Scientist: The target is a DUF4926 domain-containing protein from Acidobacteriaceae: MTPAERADLPSLTEKIVHLETVQGDKLMAKLLFVFDEGETPDLFCVEVERGQEGTWIEKPEAGYSILLADVASVKVEPNQ

The starting antibody Fv is: VH: QVQLVQSGAEVKKPGSSVKVSCKASGYNALYYAMSWVRQAPGQGLEYLGYIFPGVDFKNYNEKFKGRVTITADKSTSTAYMELSSLRSEDTAVYYCARGLIRRFTSLDMDVWGQGTMVTVSS VL: DVVMTQSPLSLPVTLGQPASISCRSSQSLVHSNGDNGLNWFQQRPGQSPRRLIYKASNRDSGVPDRFSGSGSGTDFTLKISRVEAEDVGVYYCMQSLESPATFGQGTKLEIK

The predicted pose of the binder on its target:
Amino acid sequence: MTPAERADLPSLTEKIVHLETVQGDKLMAKLLFVFDEGETPDLFCVEVERGQEGTWIEKPEAGYSILLADVASVKVEPNQ
Amino acid sequence: QVQLVQSGAEVKKPGSSVKVSCKASGYNALYYAMSWVRQAPGQGLEYLGYIFPGVDFKNYNEKFKGRVTITADKSTSTAYMELSSLRSEDTAVYYCARGLIRRFTSLDMDVWGQGTMVTVSS
Amino acid sequence: DVVMTQSPLSLPVTLGQPASISCRSSQSLVHSNGDNGLNWFQQRPGQSPRRLIYKASNRDSGVPDRFSGSGSGTDFTLKISRVEAEDVGVYYCMQSLESPATFGQGTKLEIK
Repeated sequence: MTPAERADLPSLTEKIVHLETVQGDKLMAKLLFVFDEGETPDLFCVEVERGQEGTWIEKPEAGYSILLADVASVKVEPNQ
Repeated sequence: QVQLVQSGAEVKKPGSSVKVSCKASGYNALYYAMSWVRQAPGQGLEYLGYIFPGVDFKNYNEKFKGRVTITADKSTSTAYMELSSLRSEDTAVYYCARGLIRRFTSLDMDVWGQGTMVTVSS
Repeated sequence: DVVMTQSPLSLPVTLGQPASISCRSSQSLVHSNGDNGLNWFQQRPGQSPRRLIYKASNRDSGVPDRFSGSGSGTDFTLKISRVEAEDVGVYYCMQSLESPATFGQGTKLEIK
């Protein structure tokens, strides 16, 4: 993730994003919180799936933090 | 120093509700999950649910869904667990525990409160 | 829910001797990064639980080095190399990979 992409993460809160980790995991998630401070900067997100009529539904079992160091990319989902 | 201090013991009648508090200090409570766990006398540990206070995200053990409510007051760094429609089998020590639930591996329940005894008797 | 099974449930041990506690999960606890979502807790009589081990094998700060965790996937072990009087209590494994977090039944360690 570039420094510019990292600096922009807070502007993406409450948006549905395509998140890819450095391990190659790919997630469709709603970005809820970014803490870009301290020794272990991270973000909190919840995975989502497409519901009926094009809505996004949060998966309540899949809320968690991801270290910013483990994020390879974050792309806004254009069809929200 | 990281510390979790819980409210005092409660004696309740069946059918009533109890609300236990857990005050966090020594760290930024907005960035950690707060989990709730109970232990009936002479029994093992049972998970109730958690809250991420910074975003008000909650997850409940389905066994308790509908009876348990977990909330937080960010201004006082205090989490709450309320259990309704109490039965005698809800008699237990209730603990809060902080942690992080990460995509890779959770670092969960690393600091625990002292416990709150809730006795449900007629 | 992931079922966590401990053995033995009661473990009488002579002071200074080793102790070993087994924990088995109903499914793999290996996360995509290779870490195991398995924790060990100690509960001394009358006290709240204390985390000893996280990620199967990492000791928490302040935990004596006589405690060690090992295992991966579905089979895990907590070992105490030389049991001391202060080690009396109940030991729990807990998985934290899948919601809801689930605990083993506990192993009560007693001095003979």

What does the site look like?

Colleague: Numbering each chain sequentially, heavy-chain Y31, F52, V55 and F57 cover a hydrophobic strand surface formed by target L32, F33, F35, F44 and V46. CDR-H3 pairs with the backbone of target S65, and acidic target D25, D42 and E61 lie nearby. All structures and binding effects here are computed, not measured.

Scientist: Estimate how heavy-chain N59P with light-chain S32R and S99G affects binding.

Colleague: It likely impairs it severely. The parent sequence hydrogen-bonds to the target P60 backbone through heavy-chain N59, and to target E61 through light-chain S99. Both polar side chains go, but without a reliable pose I can't assign blame.

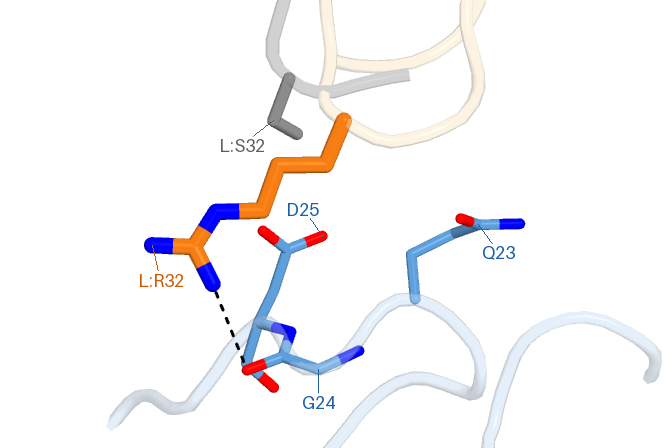
Light-chain S32R near target Q23, G24 and D25, with the old side chain gray, the new orange and the target blue. In every panel, a dashed line is a polar contact in that particular model; the text follows the consensus of the predictions, so the two can differ.

Scientist: I'm worried heavy-chain Y50D, R102Y and F104L might wreck binding. Should I be?

Colleague: Yes, it's predicted to worsen greatly, with no clear docking. Losing the salt bridge from heavy-chain R102 to target D42 while adding an acid near an acidic site may contribute.

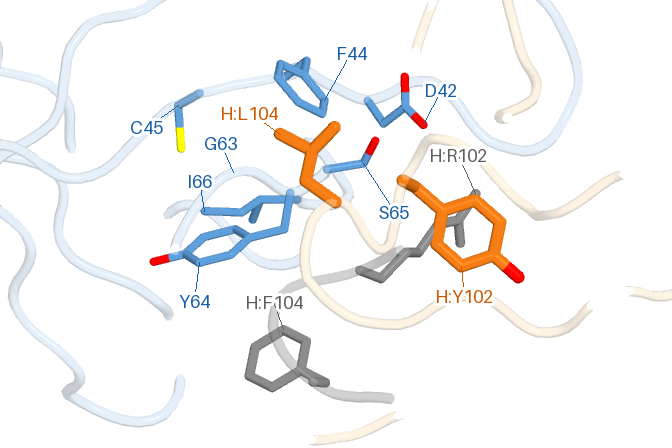
Heavy-chain R102Y and F104L overlaid on the parent pose, near target D42, Y64 and S65.

Scientist: What happens if we go with heavy-chain S106R?

Colleague: Predicted binding improves greatly. Serine has no steady contact, whereas arginine reaches far enough to hydrogen-bond to the target E61 backbone and lie against target Y64. This mutant becomes the parent sequence.

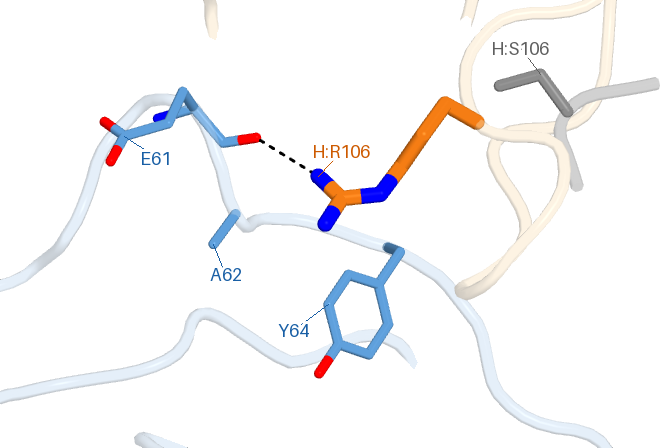
Heavy-chain S106R near target E61, A62 and Y64, with the old binder overlaid on the new pose.

Scientist: What's your estimate for heavy-chain Y31M, G54Y and V55L?

Colleague: Likely much weaker binding, with no dependable pose. In the parent, heavy-chain Y31 rests on target F35 and hydrogen-bonds to target T40 and D42. Methionine can't replace those bonds, and the other, larger residues may crowd target F33.

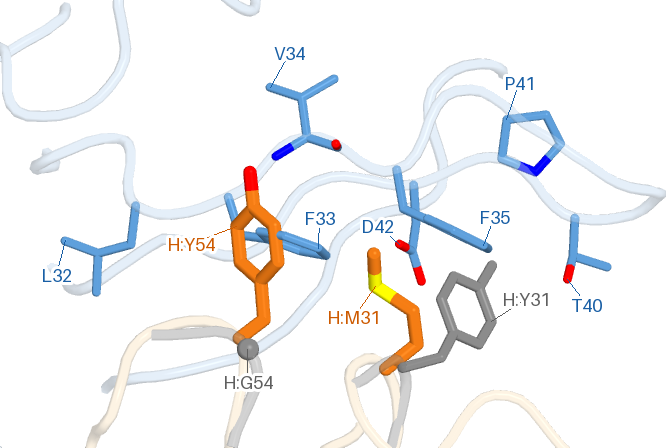
Heavy-chain Y31M and G54Y overlaid on the parent pose, near target F33, F35, T40 and D42.

Scientist: Should I worry about heavy-chain F52V?

Colleague: Yes, binding is predicted to worsen. Phenylalanine touches target F33 and F44, while the smaller valine keeps only F44. Contacts gained elsewhere apparently don't compensate.

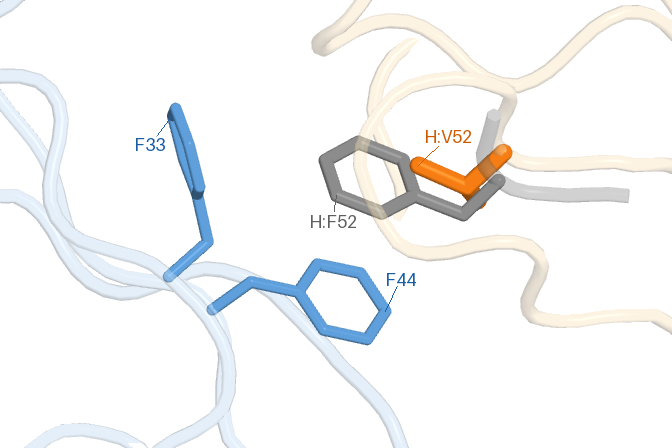
Heavy-chain F52V beside target F33 and F44.

Scientist: What happens with heavy-chain L30V, R102E and R106F?

Colleague: Predicted binding gets far weaker, and the placement is uncertain. Glutamate may repel target D42, and phenylalanine can't make arginine's hydrogen bond to the target E61 backbone.

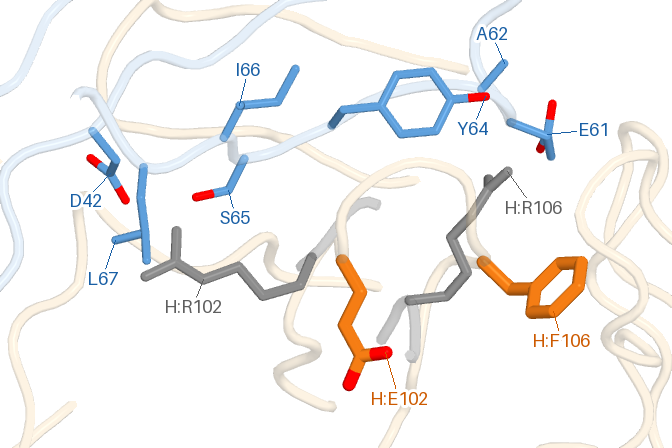
Heavy-chain R102E and R106F near target D42, E61 and Y64.

Scientist: Estimate the effect of heavy-chain F57Y, R102L and R103K.

Colleague: They likely impair binding badly, and no trustworthy pose emerges. The parent's arginines form salt bridges with target D42 and D25, respectively. Removing one charge and reshaping the other may be too much together.

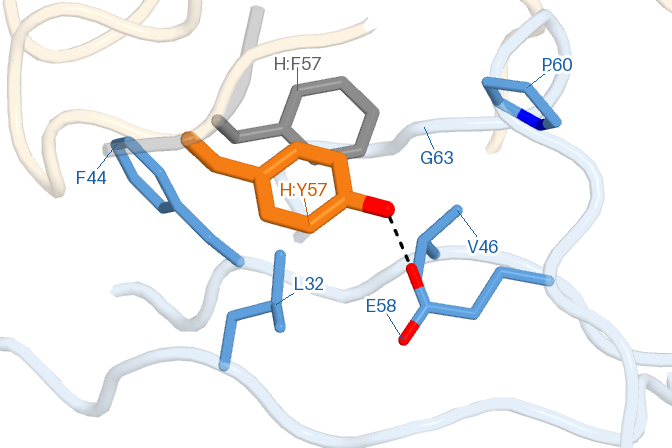
Heavy-chain F57Y near target F44, V46, P60 and G63.

Scientist: Could heavy-chain N28L, Y31R and R102Q wreck binding?

Colleague: No, they're predicted to leave it about the same. Heavy-chain L28 gains packing against target F35, and heavy-chain R31 forms a salt bridge with target D42 as position 102 loses its own. Gains and losses may cancel, and the parent sequence stays.

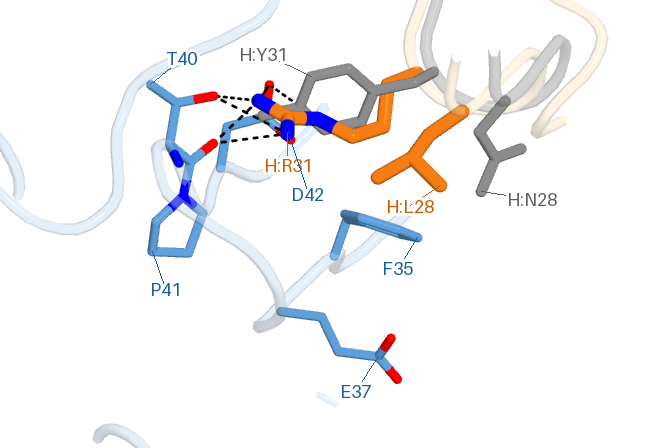
Heavy-chain Y31R and N28L near target F35, T40 and D42.

Scientist: What if we go with heavy-chain F52L?

Colleague: Modelled binding gets far weaker. Leucine still touches target F33 and F44. Heavy-chain R102 loses packing against target S65 and L67, but the contacts don't explain so large a drop.

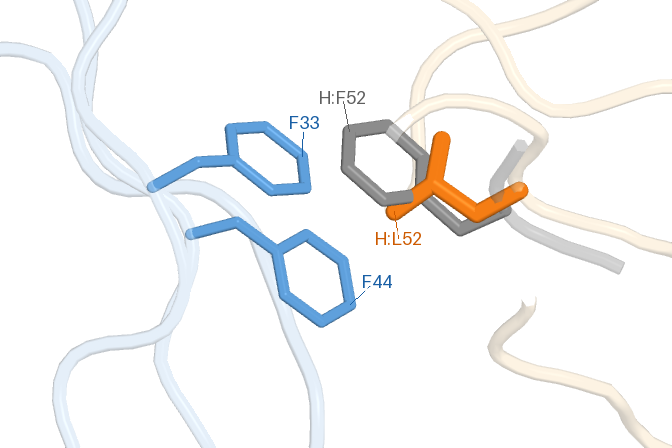
Heavy-chain F52L beside target F33 and F44.

Scientist: What do you expect from heavy-chain Y31R and F57Y with light-chain S99H?

Colleague: They likely improve binding. Heavy-chain R31 keeps contact with target F35 and T40 and adds a salt bridge to D42. Heavy-chain Y57 trades packing against target P60 for a hydrogen bond to the G63 backbone, while light-chain H99 touches target E61 as serine does. No substitution earns the credit alone, and all three enter the parent sequence.

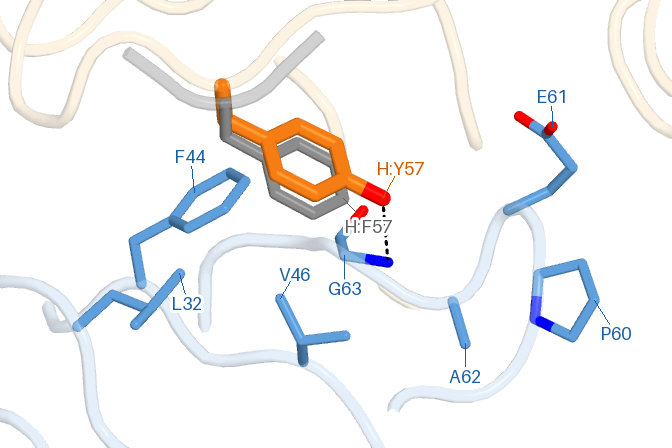
Heavy-chain F57Y near target F44, V46, P60 and G63.

Scientist: I'm uneasy about heavy-chain I101L, R102Y and R103H. Should I be?

Colleague: Yes, predicted binding falls sharply, leaving no convincing pose. In the parent, heavy-chain I101 pairs backbones with target S65, and heavy-chain R103 bridges to target D25. Changing this stretch may disturb both loop shape and charge pairing.

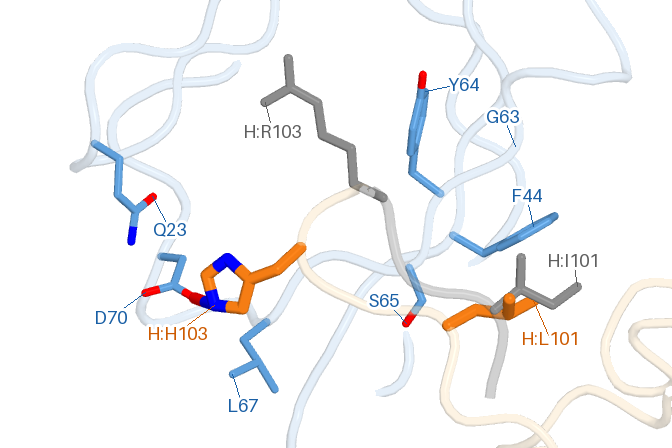
Heavy-chain I101L and R103H near target F44, Y64 and S65.

Scientist: What happens with heavy-chain F52V in this parent sequence?

Colleague: Nothing really; predicted binding is roughly unchanged, so it isn't kept. Here phenylalanine touches only target F44, which valine also reaches. Having no target F33 contact to lose may explain the difference from before.

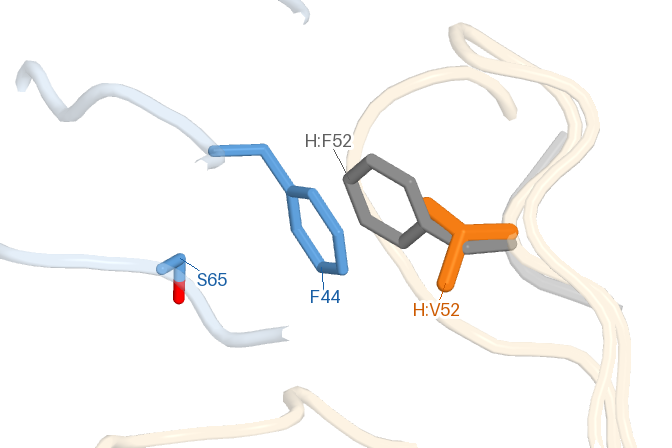
Heavy-chain F52V near target F44 and S65.

Scientist: Estimate how heavy-chain F52V, Y57F and L100P fare together.

Colleague: They likely improve binding. Valine keeps target F44, and heavy-chain F57 gives up its hydrogen bond but adds packing against target L32 and P60. Proline has no steady target contact, though it might stiffen CDR-H3. The gain belongs to the combination, which becomes the parent sequence.

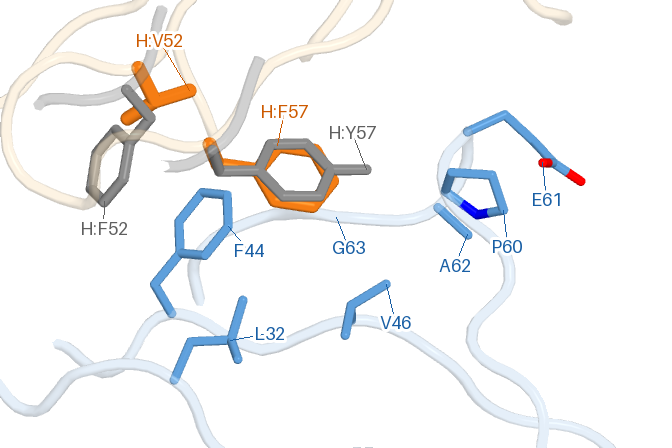
Heavy-chain Y57F and F52V near target L32, F44, V46 and P60.

Scientist: Should I worry about heavy-chain R102H?

Colleague: No, it seems to leave predicted binding alone. The salt bridge to target D42 and hydrogen bond to S65 go, but heavy-chain R31 still pairs with that acid, which may suffice. The parent sequence stays.

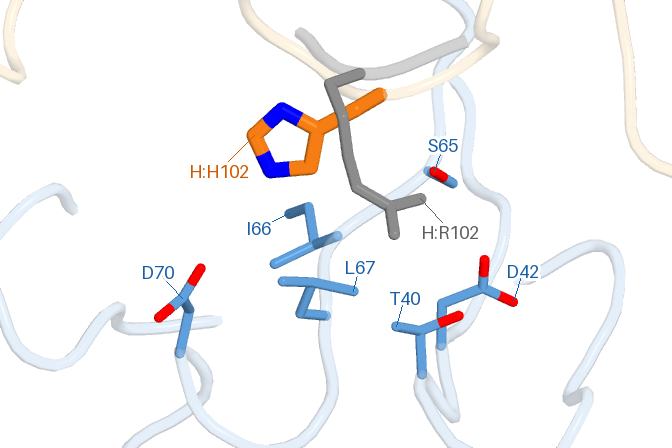
Heavy-chain R102H near target D42, S65 and L67.

Scientist: What happens with heavy-chain F57Y alone?

Colleague: Modelled binding is roughly unchanged, so phenylalanine stays. Tyrosine gains the hydrogen bond to the target G63 backbone and loses packing against target L32 and P60, apparently an even trade.

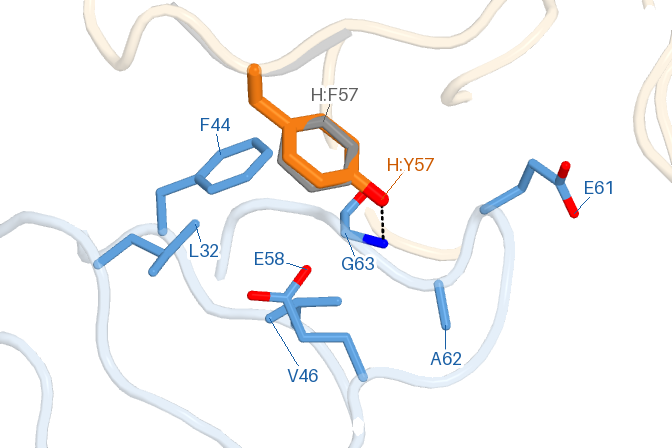
Heavy-chain F57Y near target L32, F44, V46 and G63.

Scientist: Estimate whether heavy-chain R31A improves, impairs or maintains binding.

Colleague: It likely impairs it greatly. Alanine is too short to keep the packing against target F35, the hydrogen bonds to T40 or the salt bridge with D42. As a lone substitution, it points to this position as an anchor.

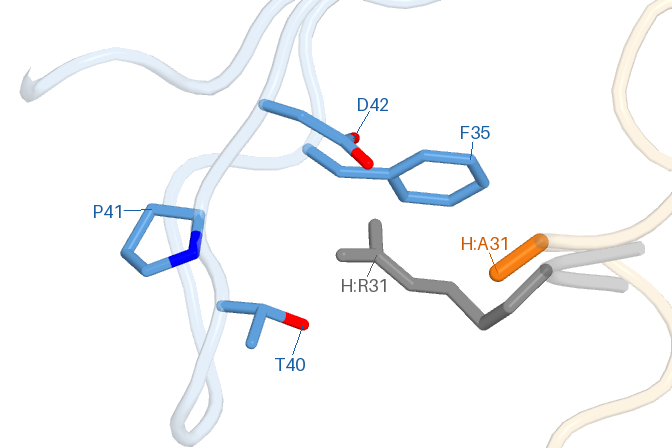
Heavy-chain R31A near target F35, T40 and D42.

Scientist: Might heavy-chain R31M, G54V and R102L wreck binding?

Colleague: Yes, it's predicted to worsen greatly, and the pose is unresolved. Both arginines that pair with target D42 become hydrophobic residues, probably leaving that acid without a partner. Valine might also crowd target F33.

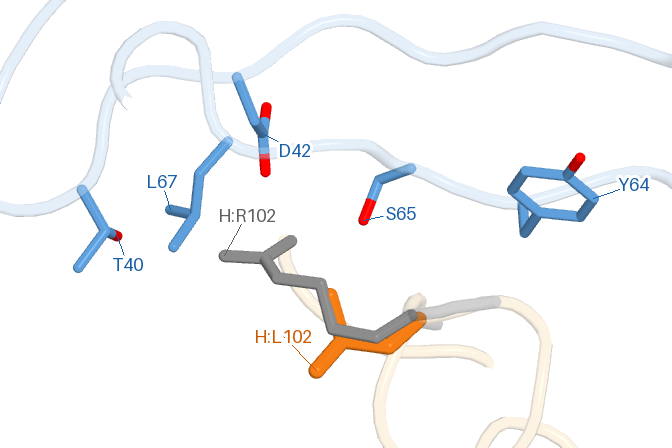
Heavy-chain R102L overlaid on the parent pose, near target D42, S65 and L67.

Scientist: What if we go with heavy-chain N59Q, R102S and R103S?

Colleague: Expected binding gets far weaker, with no reliable docking. In the parent, heavy-chain R103 bridges to target D25 and E47 and contacts Y64, a reach serine lacks. Since heavy-chain position 102 tolerates some changes, I suspect 103, though nothing isolates it.

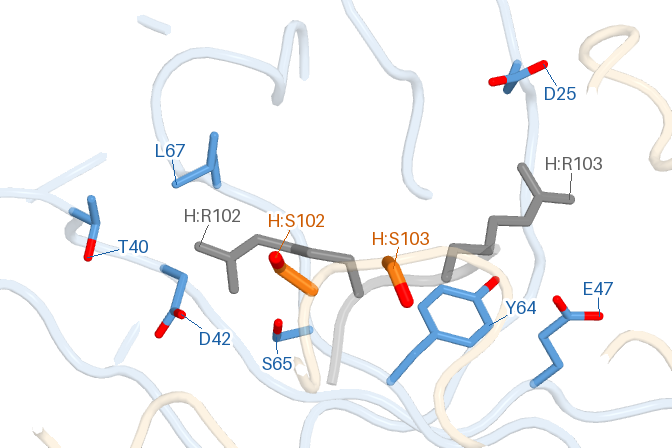
Heavy-chain R103S and R102S overlaid on the parent pose, near target D25, D42, E47 and Y64.

Scientist: Which design ranks best overall?

Colleague: The mutant carrying heavy-chain Y31R, F52V, L100P and S106R with light-chain S99H, which is predicted to bind far better than the start: VH: QVQLVQSGAEVKKPGSSVKVSCKASGYNALRYAMSWVRQAPGQGLEYLGYIVPGVDFKNYNEKFKGRVTITADKSTSTAYMELSSLRSEDTAVYYCARGPIRRFTRLDMDVWGQGTMVTVSS VL: DVVMTQSPLSLPVTLGQPASISCRSSQSLVHSNGDNGLNWFQQRPGQSPRRLIYKASNRDSGVPDRFSGSGSGTDFTLKISRVEAEDVGVYYCMQSLEHPATFGQGTKLEIK

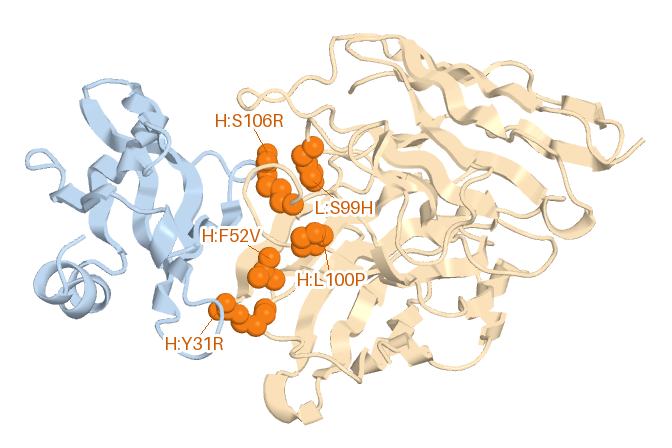
The whole final complex, with the target pale blue, the binder pale orange and side chains that differ from the start as orange spheres.

Scientist: So what does this target want from a binder?

Colleague: The predictions favor hydrophobic packing bordered by long, positively charged side chains. The clearest cases are heavy-chain R31, against target F35, T40 and D42, and heavy-chain R106, reaching target E61 and Y64. Either phenylalanine or tyrosine suits heavy-chain position 57, over target F44 and V46. Keeping heavy-chain I101 beside target S65 and heavy-chain R103 near target D25 and E47 also looks favorable, though that rests on combined substitutions.

Heavy-chain position 52 depends on context, with valine tolerated only in the later parents and leucine faring badly where it's tried. Heavy-chain position 102 accepts histidine or glutamine in mutants where heavy-chain R31 pairs with target D42. The predictions argue against trimming that anchor to alanine, bringing acids toward this acidic site, or replacing several interface arginines at once.